The target is a bacterial tetratricopeptide repeat protein: MSTIEAKLKVDQYFKLGFEHQLKGDVHLAIDYYKKSLDKQPSPEAHTFLGWAYSFLGWYDEAISECHKAIQLDPEFGNAWNDIGAYLIEKGKFEEAVFYLKKAIRCKTYNTYHYAFYNLSRIWIQKGFYGRALKYLYKALAYNANYMPAINTLNHLTKKVN

The starting design is a 63-residue minibinder: MSEELRTRLSIARQMADIFRAALERAREEGDEEEVSGYSEALEMVQRDARRYERELEEEEREQ

Co-folded model of the target and the binder:
Amino acid sequence: MSTIEAKLKVDQYFKLGFEHQLKGDVHLAIDYYKKSLDKQPSPEAHTFLGWAYSFLGWYDEAISECHKAIQLDPEFGNAWNDIGAYLIEKGKFEEAVFYLKKAIRCKTYNTYHYAFYNLSRIWIQKGFYGRALKYLYKALAYNANYMPAINTLNHLTKKVN
Amino acid sequence: MSEELRTRLSIARQMADIFRAALERAREEGDEEEVSGYSEALEMVQRDARRYERELEEEEREQ
Repeated sequence: MSTIEAKLKVDQYFKLGFEHQLKGDVHLAIDYYKKSLDKQPSPEAHTFLGWAYSFLGWYDEAISECHKAIQLDPEFGNAWNDIGAYLIEKGKFEEAVFYLKKAIRCKTYNTYHYAFYNLSRIWIQKGFYGRALKYLYKALAYNANYMPAINTLNHLTKKVN
Repeated sequence: MSEELRTRLSIARQMADIFRAALERAREEGDEEEVSGYSEALEMVQRDARRYERELEEEEREQ
């Protein structure tokens, strides 16, 4: 009960950070995510702080925050996935594959389709369309309504035909 | 829901067609690594399609 209530208090600052980020107020969002972390460290607030840094193009800082989330909870698949996504933006595809594969092995991760889709993006970039199609299917098998995967699948089927 | 299952089945069937065609091309080219990869992918997708078909039949019987 008290742990749940403490998490609710952290969620107030976290929620404000998220709301401001959706409005495009990235610097204010960063301030609120930091306030959430000052009250109580959490994998969620670390990964969202990293997400805010990525809007500024600060990918090294974003990756550093995701590592802090992993230190708190090694099974927090969102942090592993986000490192992979930021490494893709930096053109470090081999490193990204490592982190994305870690994300799909996390037991409590409930958005595996993000990691599968990001893996498909890497294989498309490298020209391995068969492997990309396999990961696109895996993303859709997990979430049949995930539009980025649907759109990419449709584009690729025109190329391989 | 039945709608979601039909969507999943449709995707699995489409992918099976794609992988089967790719497997045929890989066999014609003698590319053993691709034959193995597409064969495994085709088996995975066909297994999923059979599962979705069974789940749809089960939902129809419950209605």

The site is a mostly helical surface near the target's C-terminus. There, target Leu133, Leu136, Tyr137, Leu140 and Leu153 offer hydrophobic side chains, with Lys134 and Lys138 adding positive charge nearby. Two binder helices face this surface, and all mutations are in the binder. Every structure and outcome here is a prediction, with no experimental measurement behind it.

Q: Binder Gln14, on helix 1, has no steady contact with the target. What does p.Gln14Leu do?

A: Predicted affinity stays about level. Leu14 only grazes target Leu153, probably too lightly to matter, and the starting sequence remains the working design.

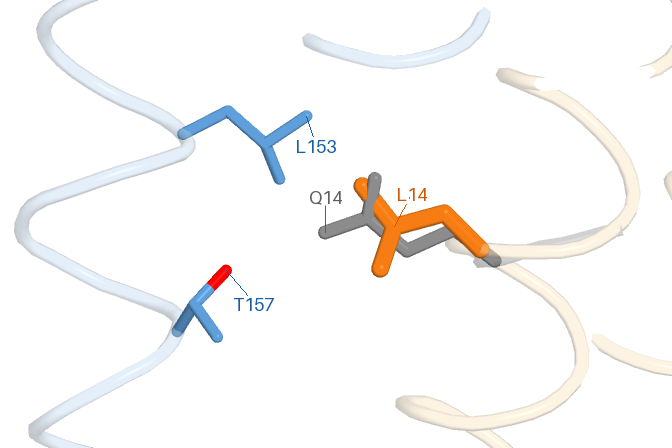
The p.Gln14Leu mutation is shown with the old side chain gray, the new one orange, and target Leu153 and Thr157 blue. These views use one predicted model apiece and draw its polar contacts as dashes; the text follows the consensus of the predictions, so the two can differ.

Q: On helix 1, binder Ile11 rests against target Tyr137, Leu140 and Ala144, while Arg25 brushes target Val160. How does p.Ile11Asn + p.Arg25Ile fare?

A: It ranks worse and is dropped. No reliable pose emerges. A polar asparagine may suit the hydrophobic patch poorly, but this trial cannot separate the mutations.

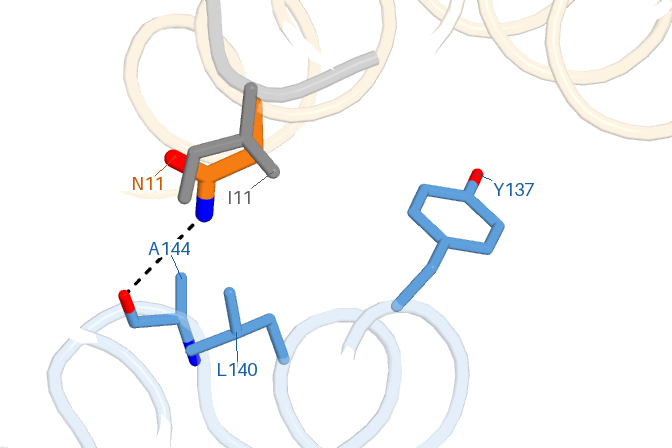
The p.Ile11Asn mutation appears beside target Tyr137, Leu140 and Ala144.

Q: Binder Gln14 lacks a steady partner, and Tyr38 on helix 2 lies against target Gly130. What follows from p.Gln14Leu + p.Tyr38Asp?

A: Predicted affinity falls, and the binder's placement is uncertain. Since p.Gln14Leu alone is neutral, suspicion rests on Asp38, whose short, charged side chain cannot cover a glycine as a ring can.

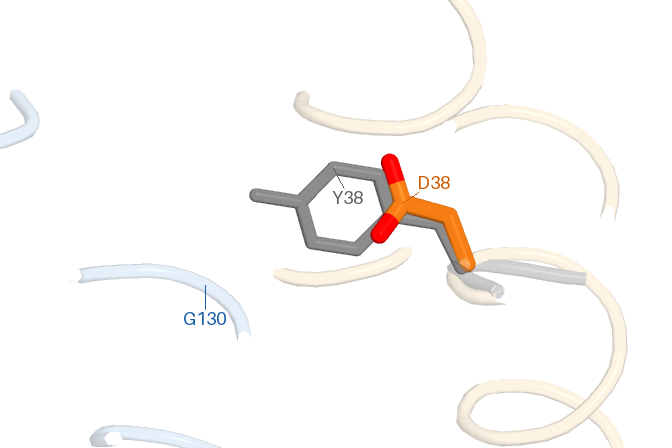
The p.Tyr38Asp mutation is overlaid on the earlier pose, near target Gly130.

Q: Binder Met15, midway along helix 1, contacts target Leu133, Tyr137 and Leu153. What happens with p.Met15Phe?

A: Predicted affinity rises sharply, and the mutation enters the working design. Phe15 keeps those partners and adds target Leu136 and Leu140. Its broad, rigid ring probably fills this hydrophobic hollow more fully than a slender methionine.

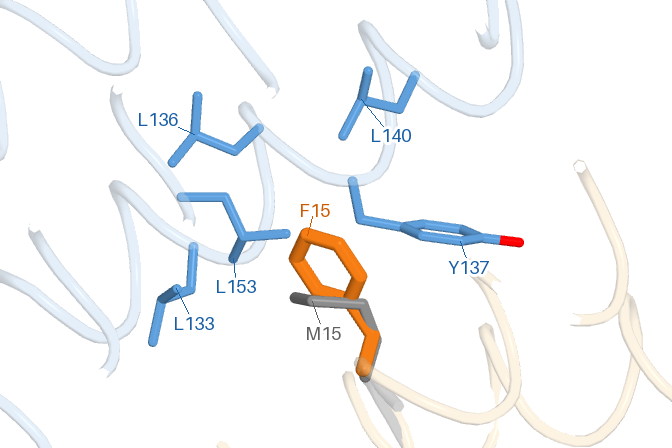
Target Leu133, Leu136, Tyr137, Leu140 and Leu153 are drawn around p.Met15Phe.

Q: Binder Phe15 occupies that hollow, Tyr38 covers target Gly130, and Tyr52 on helix 2 skims target Tyr137 and Ala141. How does p.Phe15Leu + p.Tyr38Val + p.Tyr52His compare?

A: It comes out far behind in the prediction, without a dependable pose. Smaller side chains at 15 and 38 plausibly give up nonpolar contact, though no single mutation can be blamed.

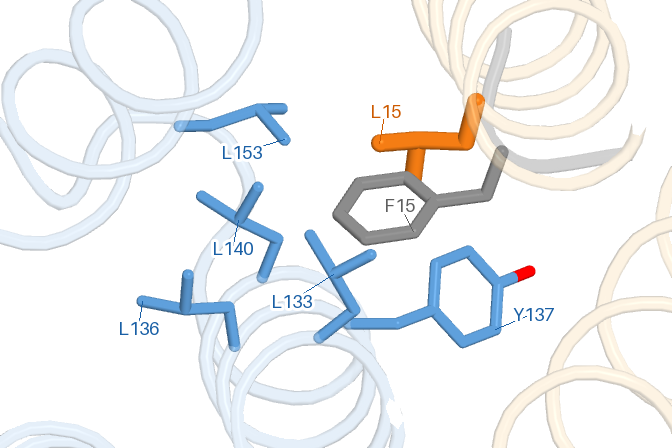
The p.Phe15Leu mutation is shown among target Leu133, Leu136, Tyr137, Leu140 and Leu153.

Q: Binder Arg8 on helix 1 hydrogen-bonds to the backbone of target Tyr142. On helix 2, Gly37 has no steady contact and Met44 leans on target Lys134 and Tyr137. What comes of p.Arg8Lys + p.Gly37Ser + p.Met44Glu?

A: The calculation favors the set, and all three are carried forward. Lys8 hydrogen-bonds to the backbone of target Ala141, Ser37 to target Lys134, and Glu44 forms a salt bridge with target Lys138. Binder Thr7 also gains contact with target Ala144, as do binder Phe19 and Ala41 with target Lys134. Polar partners for the lysines may help, but the credit belongs to the group.

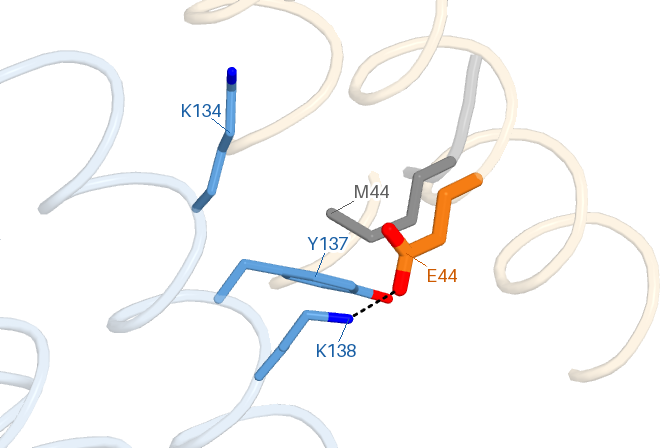
The p.Met44Glu mutation appears with target Lys134, Tyr137 and Lys138.

Q: On helix 1, binder Thr7 touches target Ala144, and Lys8 bonds to the backbone of target Ala141. Does p.Thr7Asn + p.Lys8Phe change the ranking?

A: It ranks about the same, so neither is kept. Asn7 hydrogen-bonds to target Asn145, and Phe8 lies along target Ala141 through Ala144, while binder Ile11 loses target Ala144. Gains and losses may cancel.

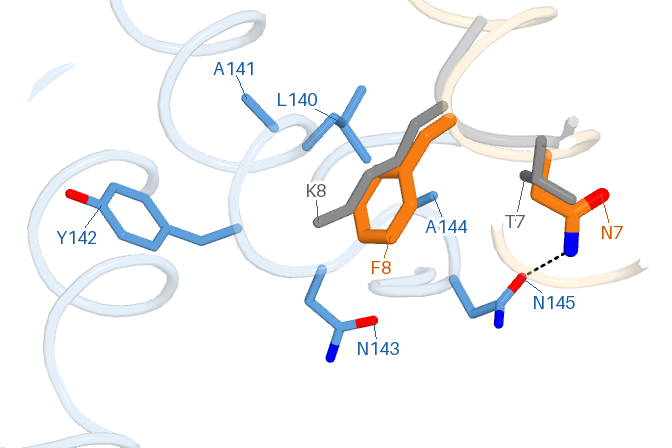
Target Leu140 through Asn145 are drawn beside p.Thr7Asn + p.Lys8Phe.

Q: Binder Ala12 on helix 1 just reaches target Tyr137. What is the effect of p.Ala12Phe?

A: It is predicted to diminish binding greatly. Phe12 contacts target Tyr137, Leu140 and Ala141, and binder Phe19 and Glu44 also gain Tyr137. However, binder Thr7, Ile11 and Ala41 lose target Ala144, Tyr137 and Lys134, respectively. The bulky ring probably disturbs the surrounding fit.

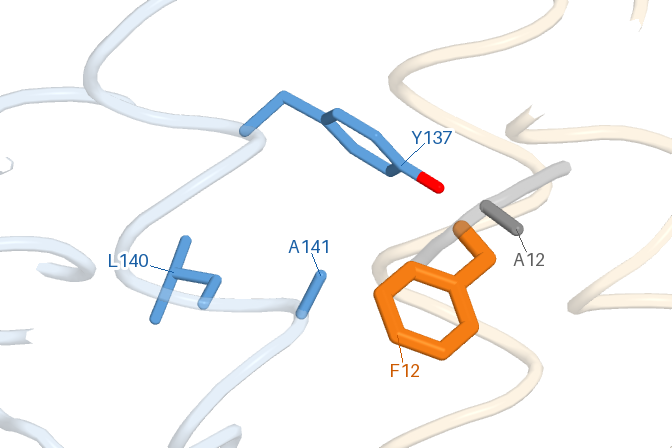
The p.Ala12Phe mutation is shown with target Tyr137, Leu140 and Ala141.

Q: Binder Phe19 on helix 1 meets target Leu133 and Lys134, whereas Val35 on helix 2 has no steady partner. Where does p.Phe19Leu + p.Val35Ala land?

A: It comes out ahead in the prediction and becomes the working design. Leu19 retains only target Leu133, Ala35 stays uninvolved, and the pose shifts. Binder Ala12, Ile18 and Ala22 settle against target Tyr137, Leu133 and Val160, respectively, while Thr7 loses target Ala144 and Ser37 its bond to target Lys134. Helix 1 may now sit more snugly, though neither mutation is tested alone.

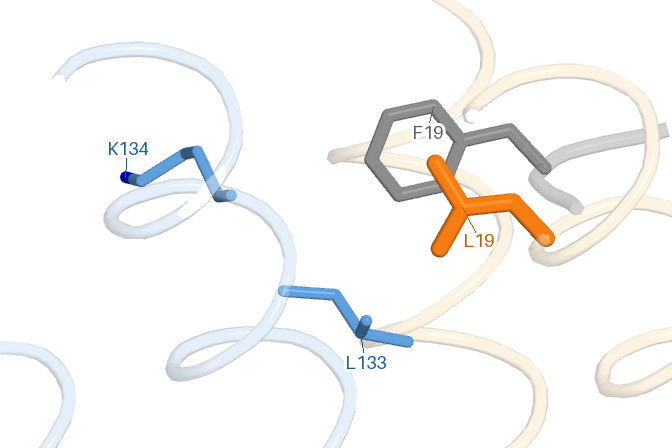
The p.Phe19Leu mutation appears beside target Leu133 and Lys134.

Q: Binder Arg25 contacts target Asn161, and Glu44 touches target Lys134 while pairing with Lys138. What does p.Arg25Tyr + p.Glu44Arg do?

A: Predicted affinity falls steeply, and no trustworthy pose results. Arginine at 44 would replace a salt bridge with repulsion from the target's lysines, a likely cost, although Tyr25 may contribute.

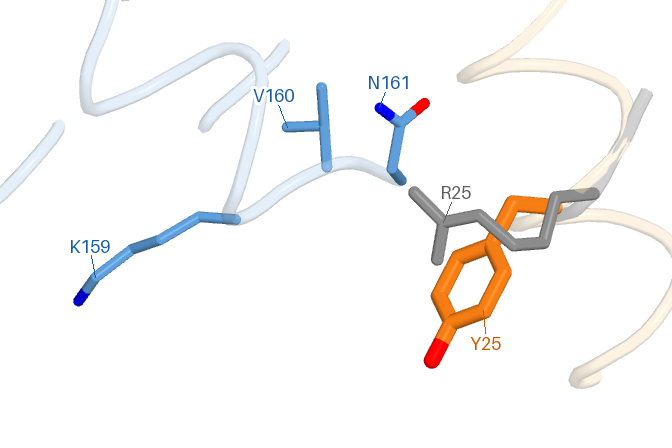
The p.Arg25Tyr mutation is overlaid on the earlier pose, near target Lys159, Val160 and Asn161.

Q: Binder Ile11 contacts target Tyr137, Leu140 and Ala144, and Ala41 on helix 2 grazes target Gly130 and Lys134. How does p.Ile11Val + p.Ala41Gly fare?

A: The ranking hardly moves, and the working design stands. Val11 keeps target Tyr137 and Leu140, while Gly41 has no steady contact. Binder Ile18 gains target Leu153, and a hydrogen bond from binder Glu34 to the target's Gly130 backbone replaces one from binder Ser37 to its Arg131 backbone. Valine seems to preserve enough hydrophobic contact.

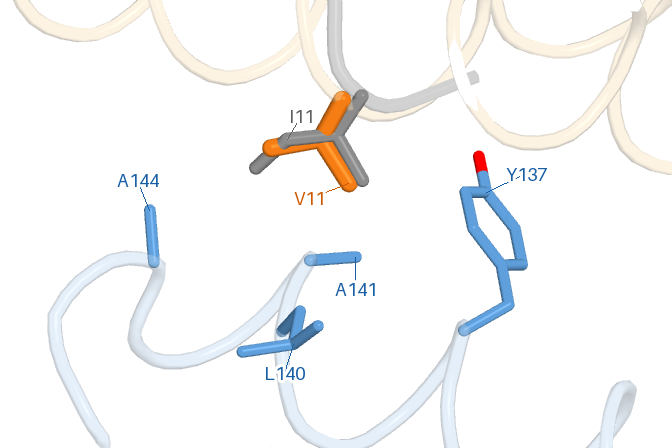
Target Tyr137, Leu140, Ala141 and Ala144 are drawn around p.Ile11Val.

Q: Binder Phe15 sits among the target's leucines and Tyr137, and binder Tyr38 now spans target Tyr129, Gly130 and Leu133. What follows from p.Phe15Tyr + p.Tyr38Leu?

A: The calculation strongly disfavors the pair and cannot place the binder with confidence. Burying a hydroxyl among leucines is probably costly, and losing the ring at 38 may add to the penalty.

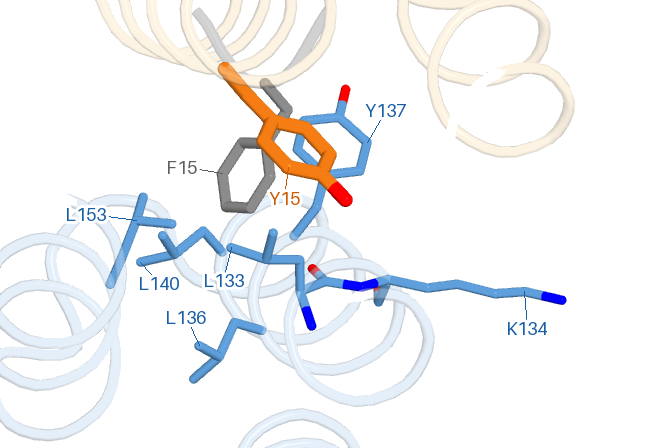
The p.Phe15Tyr mutation appears with target Leu133, Lys134, Leu136, Tyr137, Leu140 and Leu153.

Q: Binder Ile11 still rests on target Tyr137, Leu140 and Ala144. What happens with p.Ile11Gln?

A: It ranks far worse. Gln11 touches target Ala144 and hydrogen-bonds to its backbone but leaves Tyr137 and Leu140, and binder Ala12 also loses target Tyr137. The new bond apparently cannot repay the lost hydrophobic contact, consistent with the asparagine and valine trials.

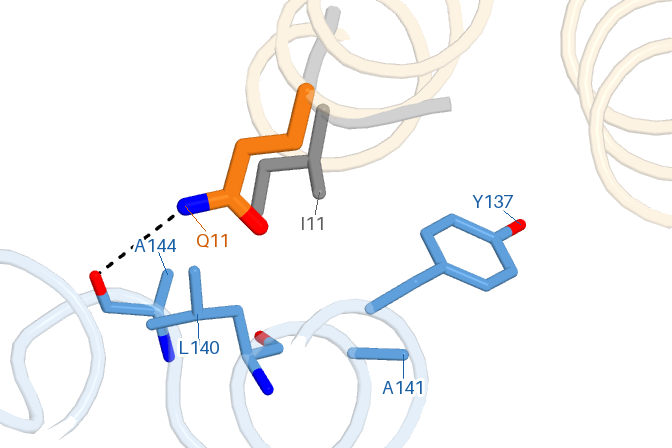
The p.Ile11Gln mutation is shown beside target Tyr137, Leu140, Ala141 and Ala144.

Q: Binder Tyr52 makes only glancing contact with target Tyr137. How does p.Tyr52Phe compare?

A: Predicted affinity is essentially unchanged, and tyrosine stays. Phe52 makes the same faint contact, suggesting that the hydroxyl contributes little.

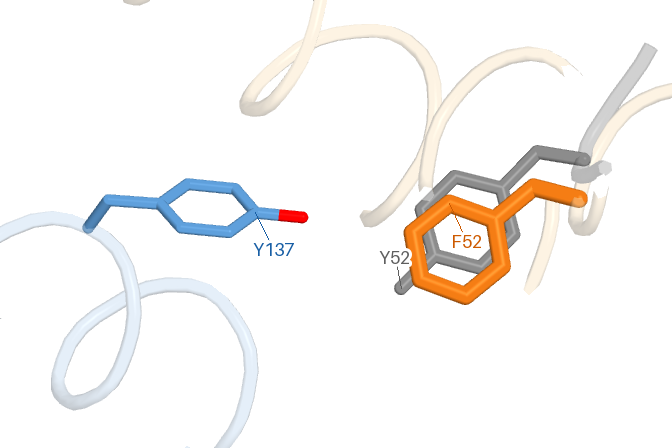
Target Tyr137 is drawn next to p.Tyr52Phe.

Q: Binder Phe15 contacts target Leu133, Leu136, Tyr137, Leu140 and Leu153. What comes of restoring the original residue with p.Phe15Met?

A: Predicted affinity falls a long way. Met15 misses target Leu136 and Leu140, and binder Ala12 loses target Tyr137. The ring's fuller fit appears to matter in this background too.

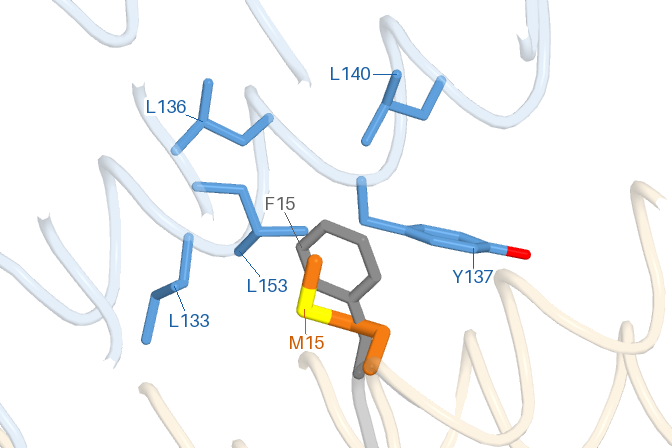
The p.Phe15Met mutation appears among target Leu133, Leu136, Tyr137, Leu140 and Leu153.

Q: Binder Asp48 on helix 2 lies against target Tyr137 and hydrogen-bonds to it. What is the effect of p.Asp48Trp?

A: The variant ranks far worse. It adopts a different pose, with Trp48 against target Leu22, Trp51 and Phe55, outside the original site. Tryptophan probably sacrifices the hydrogen bond and is too bulky for the old arrangement.

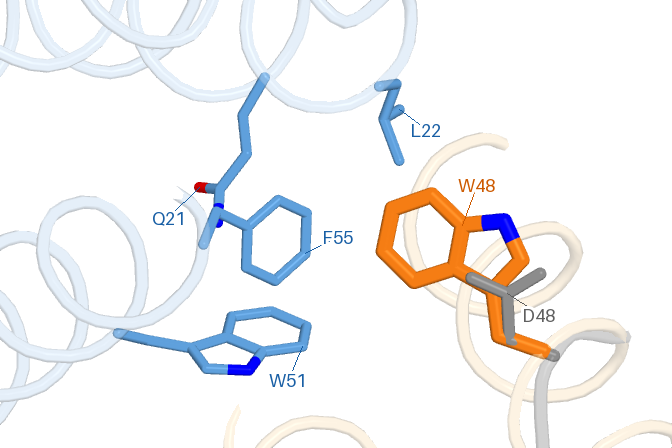
The p.Asp48Trp mutation is shown near target Gln21, Leu22, Trp51 and Phe55, with the old binder overlaid on the new pose.

Q: Binder Ile11 and Phe15 share target Tyr137 and Leu140, with Ile11 also reaching target Ala144 and Phe15 reaching target Leu133, Leu136 and Leu153. How does p.Ile11Val + p.Phe15Met fare?

A: The calculation disfavors it. Val11 loses target Ala144, Met15 loses target Leu136 and Leu140, and binder Ile18 trades target Leu133 for Leu153. The missing ring is the likely cost, but the contacts do not explain why the drop is milder than with p.Phe15Met alone.

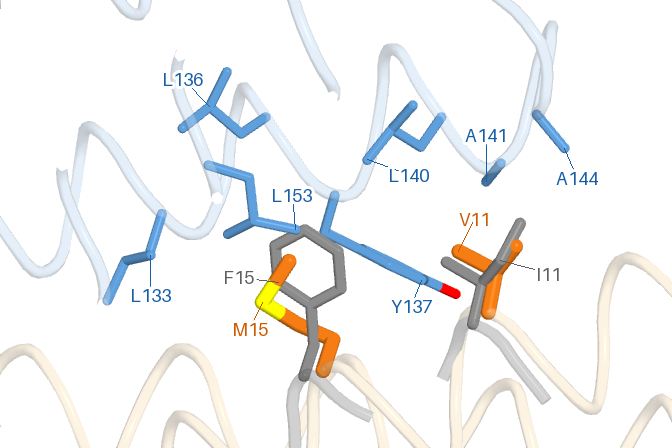
Target Leu133, Leu136, Tyr137, Leu140, Ala144 and Leu153 are drawn around p.Ile11Val + p.Phe15Met.

Q: Binder Ala21 on helix 1 has no steady contact, Ala41 skims target Gly130 and Lys134, and Glu44 engages target Lys134 and Lys138. Where does p.Ala21Ser + p.Ala41Gly + p.Glu44Met land?

A: It comes out far behind in the prediction. The pose shifts, with Met44 against target Leu22, Gly41 brushing target Phe18 and Leu22, and binder Ser21 unengaged. Binder Ile11, Ala12 and Ile18 lose target Leu140, Tyr137 and Thr157, respectively. Loss of the salt bridge is a plausible cause, though it is not isolated.

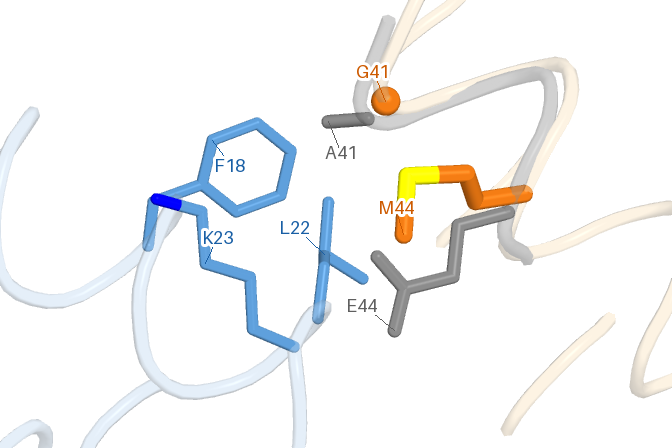
The p.Ala41Gly + p.Glu44Met mutations appear near target Phe18, Leu22 and Lys23, with the old binder overlaid on the new pose.

Q: Binder Ala22 on helix 1 touches target Val160, and Tyr38 covers target Tyr129, Gly130 and Leu133. What does p.Ala22Val + p.Tyr38Leu do?

A: It is predicted to diminish binding. Val22 keeps target Val160, but Leu38 retains only target Gly130. Binder Gln14 gains target Leu153 and Thr157, while Ile11 and Ala12 lose target Tyr137 and Ser37 its bond to the backbone of target Arg131. Reduced coverage at 38 may be responsible, though Val22 could contribute.

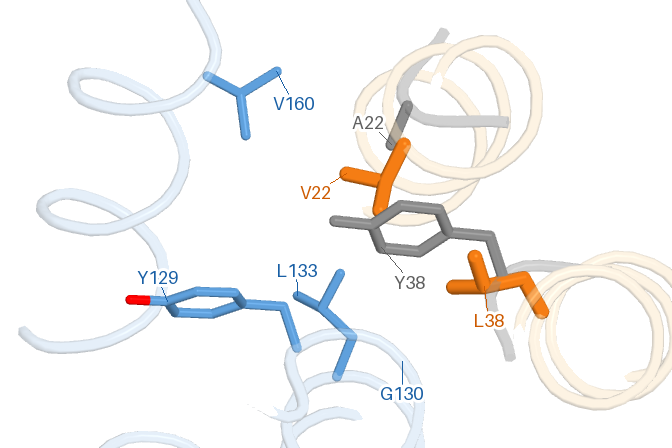
Target Tyr129, Gly130, Leu133 and Val160 are drawn beside p.Ala22Val + p.Tyr38Leu.

The best design carries p.Arg8Lys + p.Met15Phe + p.Phe19Leu + p.Val35Ala + p.Gly37Ser + p.Met44Glu, has a confidently predicted interface, and ranks far better than the start: MSEELRTKLSIARQFADILRAALERAREEGDEEEASSYSEALEEVQRDARRYERELEEEEREQ

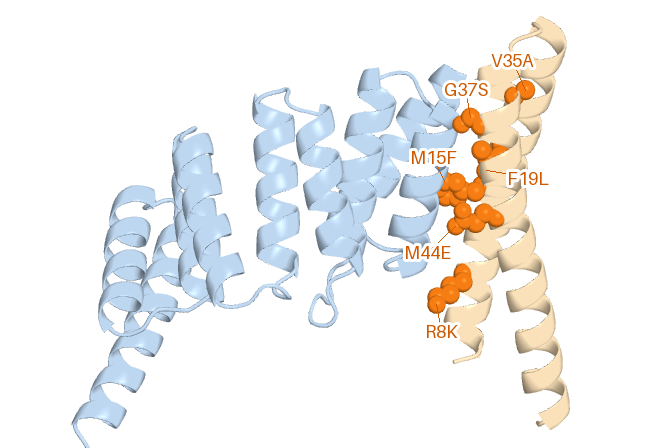
The final complex shows the target in pale blue, the binder in pale orange, and side chains changed from the start as orange spheres.

The predictions favor a hydrophobic face on binder helix 1. Its center is phenylalanine at 15, among target Leu133, Leu136, Tyr137, Leu140 and Leu153, supported by a branched nonpolar residue at 11 and a small one at 12. Binder Ile18, Leu19 and Ala22 extend that face across target Leu133, Thr157 and Val160. On helix 2, the favored design has tyrosine at 38 over target Gly130, glutamate at 44 paired with target Lys138, and aspartate at 48 bonded to target Tyr137, although the evidence for 38 and 44 comes only from combined mutations.

The calculations disfavor designs with a polar residue at 11, bulky rings at 12 or 48, any tested substitute for Phe15, or loss of the ring at 38 or the acid at 44. Extra contacts seem to offer little when they unsettle the fit around target Tyr137.